Changing an antibody Fv against a streptococcal YopX domain protein

The target is a YopX protein domain-containing protein from Streptococcus.

Target sequence: MEIQSKIEAINNTDYWDAQILDIRANYLGDEITVYIECFDLEEREIYCWELKYLRCAKVSYETDAGHLVYKGDQKVLWRHEDVKNLRDGQLYGYAGHTITLTKYDEFLIRCKLVLSLISMDIICQDIEVSKVLIADQHFFWDEDR

Starting Fv, numbered sequentially along each chain: VH: QVQLLESGAVLARPGTSVKISCKASGFKHPLRSMHWVKQRPGQGLEWIGGNYGRELKTMYDPKFQGRVTITADTSTSTVFMELSSLRSEDTAVYYCARIGQGSLAYWGQGTLVTVSS VL: DIQMTQSPSSLSASVGDRVTITCKASQDIRKFVSWYQQKPEKAPKSLIYYYDLLEDGVPSRFSGSGSGTDYTLTISSLQPEDFATYYCLQNFLGILTFGGGTKVEIK

Folding the sequences together gives this model.
Amino acid sequence: MEIQSKIEAINNTDYWDAQILDIRANYLGDEITVYIECFDLEEREIYCWELKYLRCAKVSYETDAGHLVYKGDQKVLWRHEDVKNLRDGQLYGYAGHTITLTKYDEFLIRCKLVLSLISMDIICQDIEVSKVLIADQHFFWDEDR
Amino acid sequence: QVQLLESGAVLARPGTSVKISCKASGFKHPLRSMHWVKQRPGQGLEWIGGNYGRELKTMYDPKFQGRVTITADTSTSTVFMELSSLRSEDTAVYYCARIGQGSLAYWGQGTLVTVSS
Amino acid sequence: DIQMTQSPSSLSASVGDRVTITCKASQDIRKFVSWYQQKPEKAPKSLIYYYDLLEDGVPSRFSGSGSGTDYTLTISSLQPEDFATYYCLQNFLGILTFGGGTKVEIK
Repeated sequence: MEIQSKIEAINNTDYWDAQILDIRANYLGDEITVYIECFDLEEREIYCWELKYLRCAKVSYETDAGHLVYKGDQKVLWRHEDVKNLRDGQLYGYAGHTITLTKYDEFLIRCKLVLSLISMDIICQDIEVSKVLIADQHFFWDEDR
Repeated sequence: QVQLLESGAVLARPGTSVKISCKASGFKHPLRSMHWVKQRPGQGLEWIGGNYGRELKTMYDPKFQGRVTITADTSTSTVFMELSSLRSEDTAVYYCARIGQGSLAYWGQGTLVTVSS
Repeated sequence: DIQMTQSPSSLSASVGDRVTITCKASQDIRKFVSWYQQKPEKAPKSLIYYYDLLEDGVPSRFSGSGSGTDYTLTISSLQPEDFATYYCLQNFLGILTFGGGTKVEIK
């Protein structure tokens, strides 16, 4: 496993300021998946990036329910209903900011993700970056259409 | 080679409009989170607005809301900023900038707009 | 709307001095701060993103720190090429706000 090629694959998603579409844990956290908006305009199908974290040894997850969201003049706590506005092009969805990848030990890598309103610290064996069809993922914000 | 290339300097009269452009080349996704930044002579940087996301939705600083319109043409990889009802305080350099790696990493050369009475 | 108060507005320093520039946000911006250097008649150049991460090619004498509302850019040993104006920028939740700028002059 070559960490530099994984860093390049993550950077190739152009995830900076891209909307985060969902985060999923499978197999009791053995796998973590982060779904990121894809900007490739030449394709007929609508794709997103899938960052899949494999054989996770540690997953730390913090969401900031205390951040300010303005509805009119009122400060209110963020709620998941605000994410459903992604289909309407709302500016205040979750967004990618930084993703850093370092060697943790002989077998493991460490990925720190800073997303708007979410931070994660993942220690795992591998990361796979791929394009997947949005229609196949059944995202919670996409089902009301 | 990545580049943001802005349109040339403009001399305008008060009360008129100006539309300036920023062409992105060499980027895989040229119009990703493009922003406009104003700098009056001898003054600091001031964010005007930007376009975001796959839909190129726009947001504006409230000070500019109603006088500025940011548009994009994906076929030419070009973003435009139109500023209306020009005043003398609109005399400034206008930069376009593009997001990268958690910051405004790429900048155009700046477009001087001079508003003279 | 988030306000960014940058201080000082200007300073004079000698080569080798430690220079500190601060920005204070009107609310917690969760470290979504970047720092820019601008030399006369040139576009700004990004130095630091996400409060303390250096852009590629930026000398290690530049560093960032802070949390919550208070953020700092430090130049550990000022060099002649570091005379410029410096700006902070908050990028929390999509509305951008620059600090007022700090002009650094070399004695």

Every structure and outcome here comes from a computational prediction, not an experiment.

Is a variant with heavy-chain Q101→L plus light-chain Y50→D and L93→F predicted to bind more tightly or more loosely than the starting design?

Result: More loosely. Light-chain D50 hydrogen-bonds to target H97 and T98 but gives up the tyrosine's packing against H97 and V114. The other two new side chains only graze the target, so the blame could lie with any of the changes.

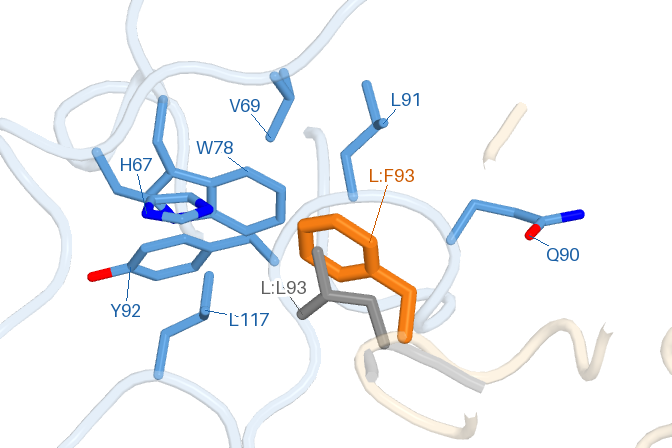
Light-chain L93→F near target L91, Y92 and L117, with the old side chain gray, the new one orange and the target blue. These views use one predicted model apiece and draw its polar contacts as dashes; the description keeps to bonds found in a majority of the models.

Is a variant with light-chain Y50→K, L53→F and L93→E expected to bind worse?

Result: Yes, far worse. The prediction cannot place this variant reliably on the target, leaving no contacts to explain the drop.

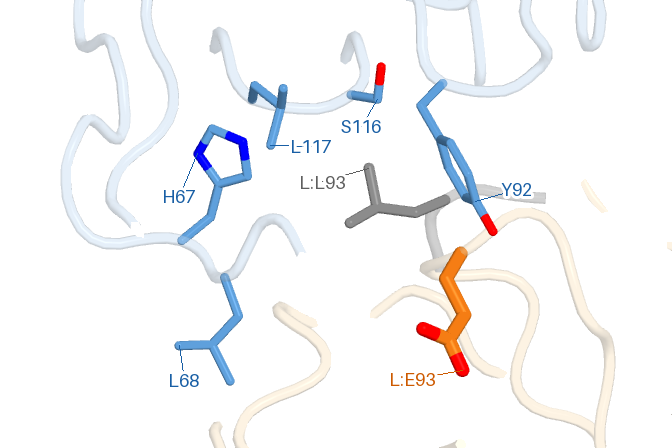
Light-chain L93→E, overlaid on the earlier pose, near target Y92 and L117.

Would predicted binding be better or worse after light-chain L93→M?

Result: Neither, it should be similar. Leucine rests against target Y92 and L117, whereas methionine merely brushes L91. The leucine's packing appears dispensable.

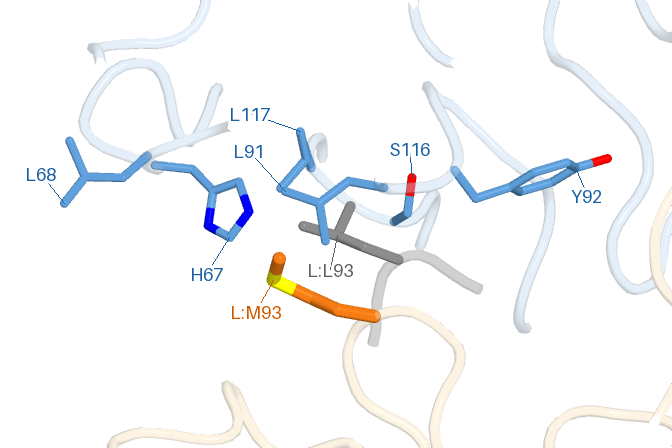
Light-chain L93→M near target L91, Y92 and L117.

Does light-chain N91→D leave the target more firmly bound in the model?

Result: Yes, more firmly. Asparagine hardly reaches target H97, but aspartate hydrogen-bonds to it, plausibly because a carboxylate is a stronger acceptor for the histidine's NH. Elsewhere, heavy-chain R54 trades a backbone hydrogen bond to target E37 for salt bridges with E37 and E45. This variant becomes the current lead.

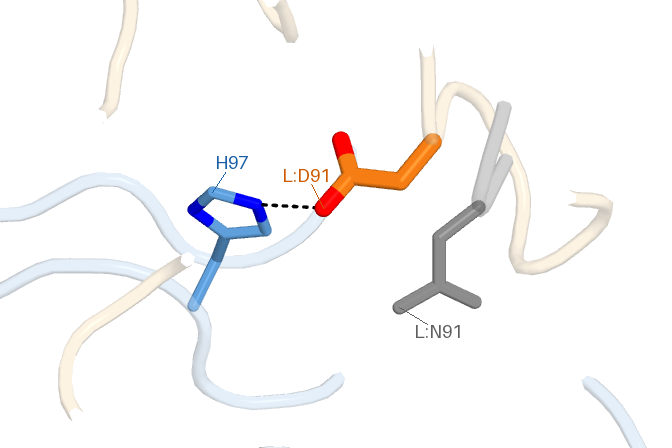
Light-chain N91→D beside target H97.

Relative to the current lead, is light-chain D91→S predicted to give a tighter or a looser binder?

Result: Looser. The hydrogen bond to target H97 disappears, as does a salt bridge from heavy-chain K28 to target D40. Both serine and asparagine fall short of aspartate, suggesting that polarity alone is not enough here.

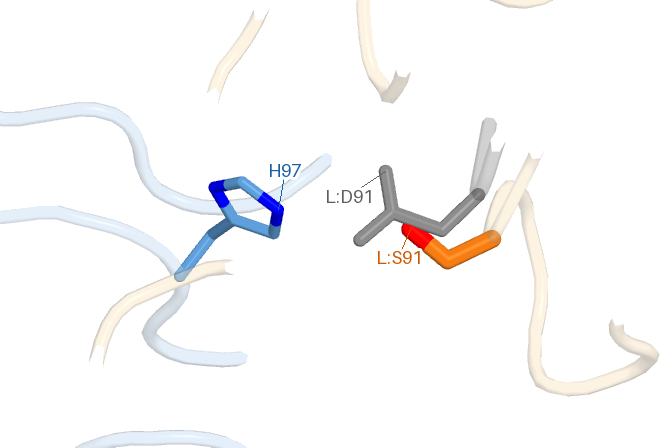
Light-chain D91→S beside target H97.

Is the light-chain Y50→I variant expected to bind worse?

Result: Yes, much worse. Tyrosine lies against target V114, while isoleucine only skims T98, and several heavy-chain polar contacts vanish too. A short, branched side chain probably lacks the ring's reach.

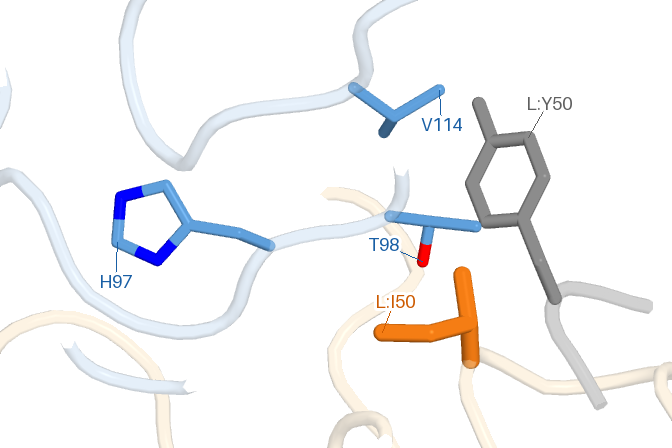
Light-chain Y50→I near target H97, T98 and V114.

Would modelled binding be better or worse after heavy-chain Y52→R and R54→Y with light-chain Y50→P?

Result: Far worse. Heavy-chain R52 gains a salt bridge to target D17, but neutral Y54 cannot keep those to target E37 and E45. The light-chain proline also loses touch with target V114. Either loss could outweigh the gain.

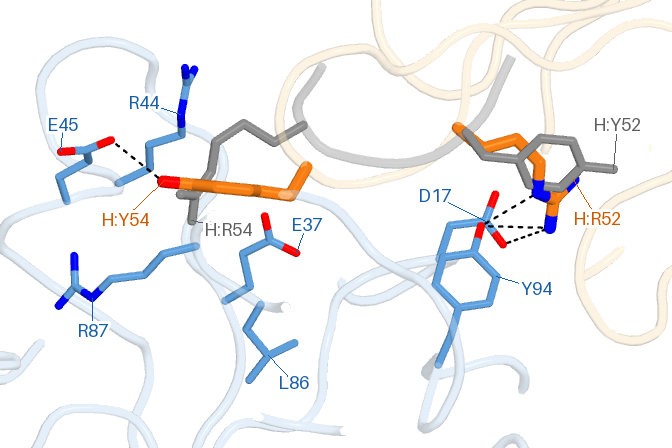
Heavy-chain Y52→R and R54→Y near target D17, E37, R44 and E45.

Is light-chain Y50→F predicted to hold the target more firmly than the current lead?

Result: No, about as firmly. Phenylalanine still meets target V114 and also leans on H97, suggesting that the ring matters and the hydroxyl adds little. The lead keeps its tyrosine.

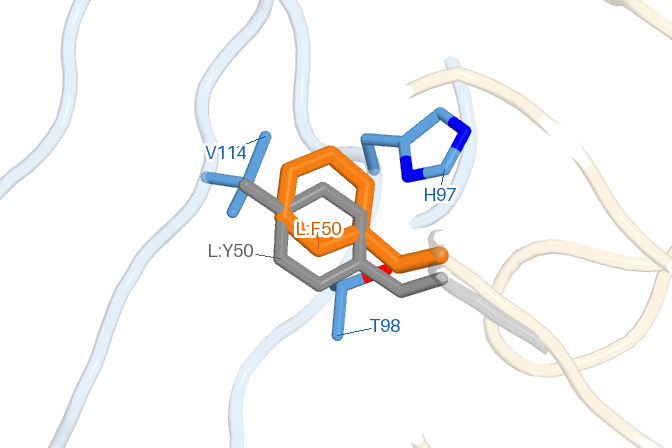
Light-chain Y50→F near target H97, T98 and V114.

Does heavy-chain R32→K make a tighter or a looser binder in the model?

Result: Looser. Lysine preserves the salt bridge to target D14 and the hydrogen bonds to the backbone of D14 and W16, so local contacts do not readily explain this. Farther away, heavy-chain K28 loses target D40 and light-chain F92 loses target L117, which may contribute.

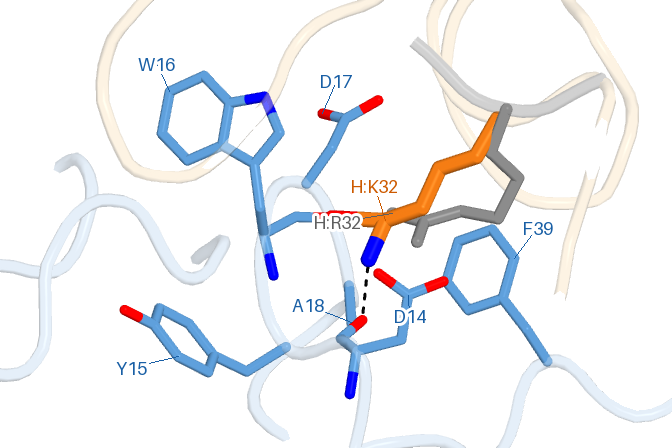
Heavy-chain R32→K near target D14, W16, D17 and F39.

Is the light-chain Y49→R variant predicted to bind worse?

Result: No, about equally. This framework tyrosine sits against target T98, and arginine makes only glancing contact with T98 and T100. The ring seems less important than its neighbor at position 50. The lead is unchanged.

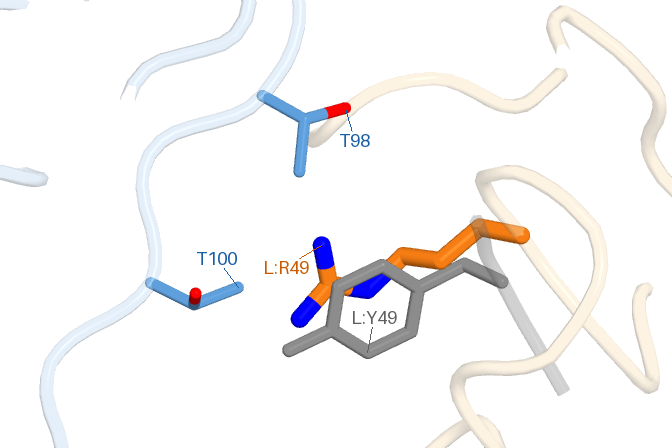
Light-chain Y49→R near target T98 and T100.

Should we expect better or worse binding after heavy-chain S33→I with light-chain F32→V and Y49→Q?

Result: Much worse. In the light chain, the smaller V32 keeps target H97 but loses V114 and S116, Q49 finds no stable partner, and D91 ends up near the like-charged target D17. Heavy-chain R54 also loses its salt bridges. No single change can be blamed.

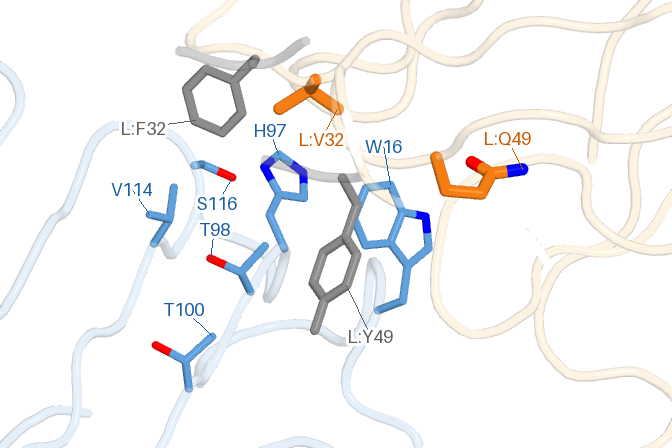
Light-chain F32→V and Y49→Q near target W16, H97, T98, V114 and S116.

Does heavy-chain G102→H give a firmer predicted grip on the target?

Result: No, a less firm one. Histidine adds bulk to CDR-H3 yet only brushes target N11, Y15, W16 and H97. Heavy-chain R54 loses its bridges to target E37 and E45, perhaps because making room for the ring disturbs the fit.

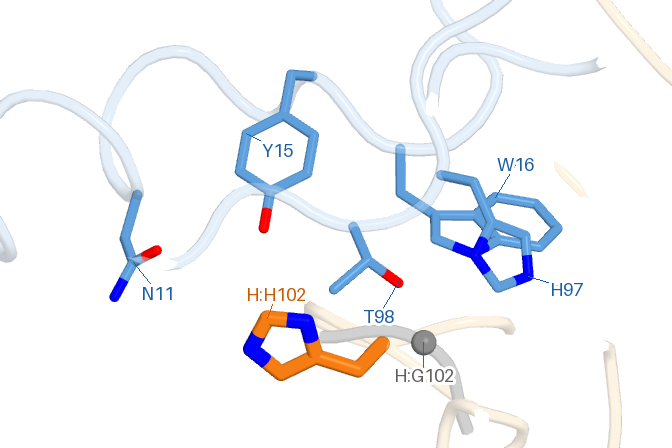
Heavy-chain G102→H near target N11, Y15, W16 and H97.

Compared with the current lead, is light-chain Y50→D alone predicted to tighten or loosen binding?

Result: Loosen it. Aspartate again hydrogen-bonds to target H97 and T98 while giving up V114, and heavy-chain salt bridges to target E37 and D40 are lost. The new bonds may partly offset the missing ring, which would explain why isoleucine suffers more.

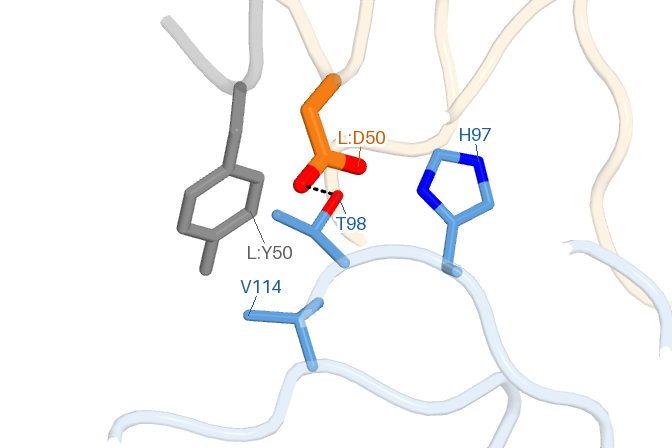
Light-chain Y50→D near target H97, T98 and V114.

Is the heavy-chain R98→K variant expected to bind worse?

Result: No, about the same, so the lead stays. Arginine's salt bridge to target D14 goes, and lysine forms no lasting contact. Target D14 is also served by heavy-chain R32, which may make this bridge redundant.

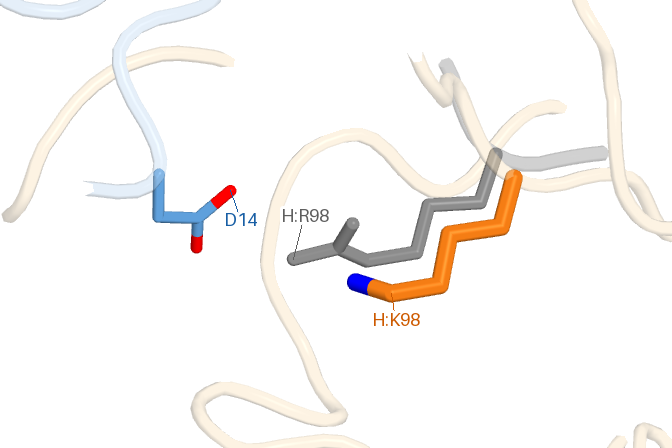
Heavy-chain R98→K with target D14.

Would predicted binding be better or worse after heavy-chain G100→D with light-chain L93→V and G94→K?

Result: Better, and all three changes enter the current lead. None of the new residues touches the target consistently, and the leucine's packing is gone. Heavy-chain K28 now nestles against target N12, and light-chain D91 against target H97. An indirect effect on loop shape is possible, but the contacts do not identify a cause.

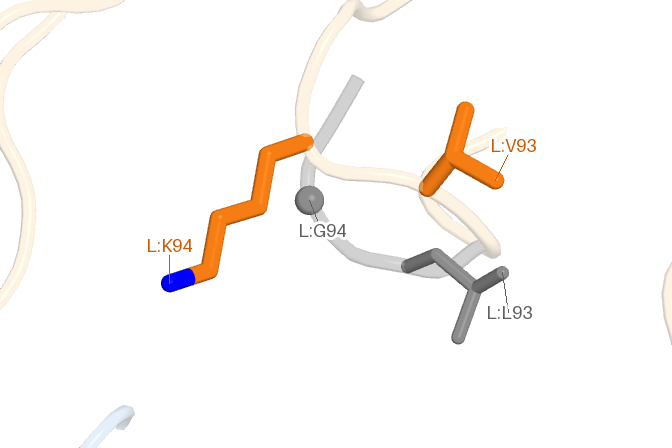
Light-chain L93→V and G94→K, with the old binder overlaid on the new pose and no target residue near enough to draw.

Do heavy-chain R32→G and R98→K with light-chain F32→I leave the target more firmly bound in the model?

Result: No, far less firmly. Glycine removes the arginine's bonds to target D14 and W16, the binder shifts, and heavy-chain K28 and H29 lose their bonds to target D40. Light-chain I32 still meets target H97 and V114. The glycine is the likeliest culprit, though it is not tested alone.

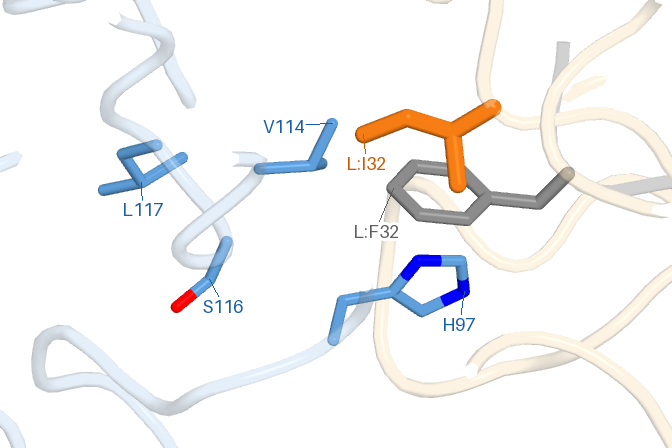
Light-chain F32→I near target H97, V114 and S116.

Is a variant with heavy-chain G102→Q plus light-chain Y49→D and L53→F predicted to be a tighter or a looser binder?

Result: Much looser. Light-chain F53 settles against target T98 and T100, but light-chain D49 loses the contact with T98, and heavy-chain Q102 engages nothing steadily. These modest differences do not explain so large a drop.

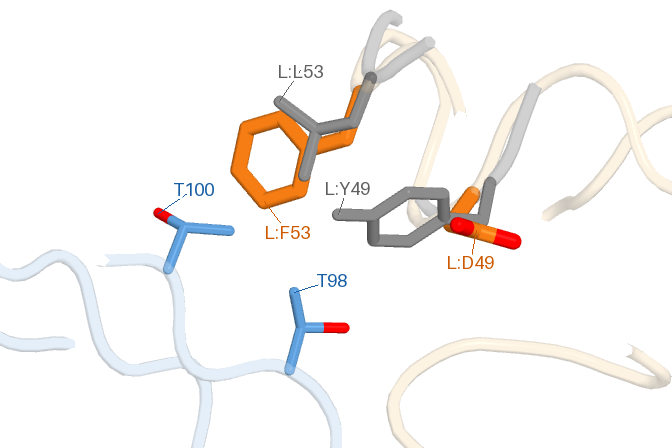
Light-chain Y49→D and L53→F near target T98 and T100.

The best design overall carries heavy-chain G100→D and light-chain N91→D, L93→V and G94→K, and is predicted to bind far better than the start.

Final design: VH: QVQLLESGAVLARPGTSVKISCKASGFKHPLRSMHWVKQRPGQGLEWIGGNYGRELKTMYDPKFQGRVTITADTSTSTVFMELSSLRSEDTAVYYCARIDQGSLAYWGQGTLVTVSS VL: DIQMTQSPSSLSASVGDRVTITCKASQDIRKFVSWYQQKPEKAPKSLIYYYDLLEDGVPSRFSGSGSGTDYTLTISSLQPEDFATYYCLQDFVKILTFGGGTKVEIK

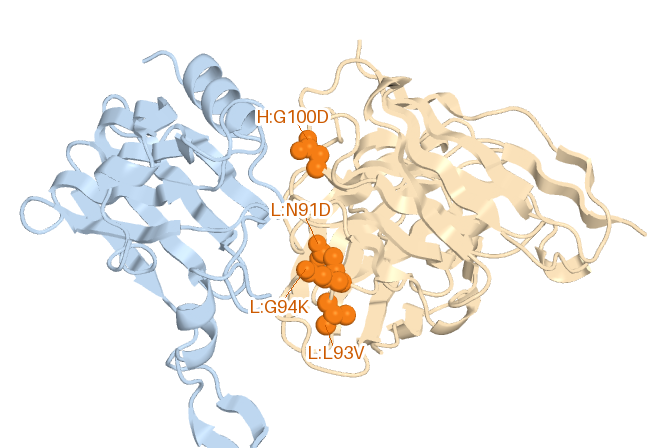
The final complex, with the target pale blue, the binder pale orange and the changed side chains as orange spheres.

On the heavy chain, the predictions favor basic and hydrogen-bonding side chains facing the target's acids: K28 and H29 at target D40, R32 at target D14, and R54 at target E37 and E45. Position 32 does better with arginine than lysine. On the light chain, they favor aspartate at 91 to bond with target H97 and an aromatic ring at 50 against target V114. Light-chain F32 covers the same patch, though it is never changed alone.

Light-chain positions 49 and 93 and heavy-chain 98 tolerate some variation, while heavy-chain D100 with light-chain V93 and K94 is supported only as a set. The predictions argue against removing the ring at light-chain 50, neutralizing light-chain 91, replacing heavy-chain R32 or adding bulk at heavy-chain G102.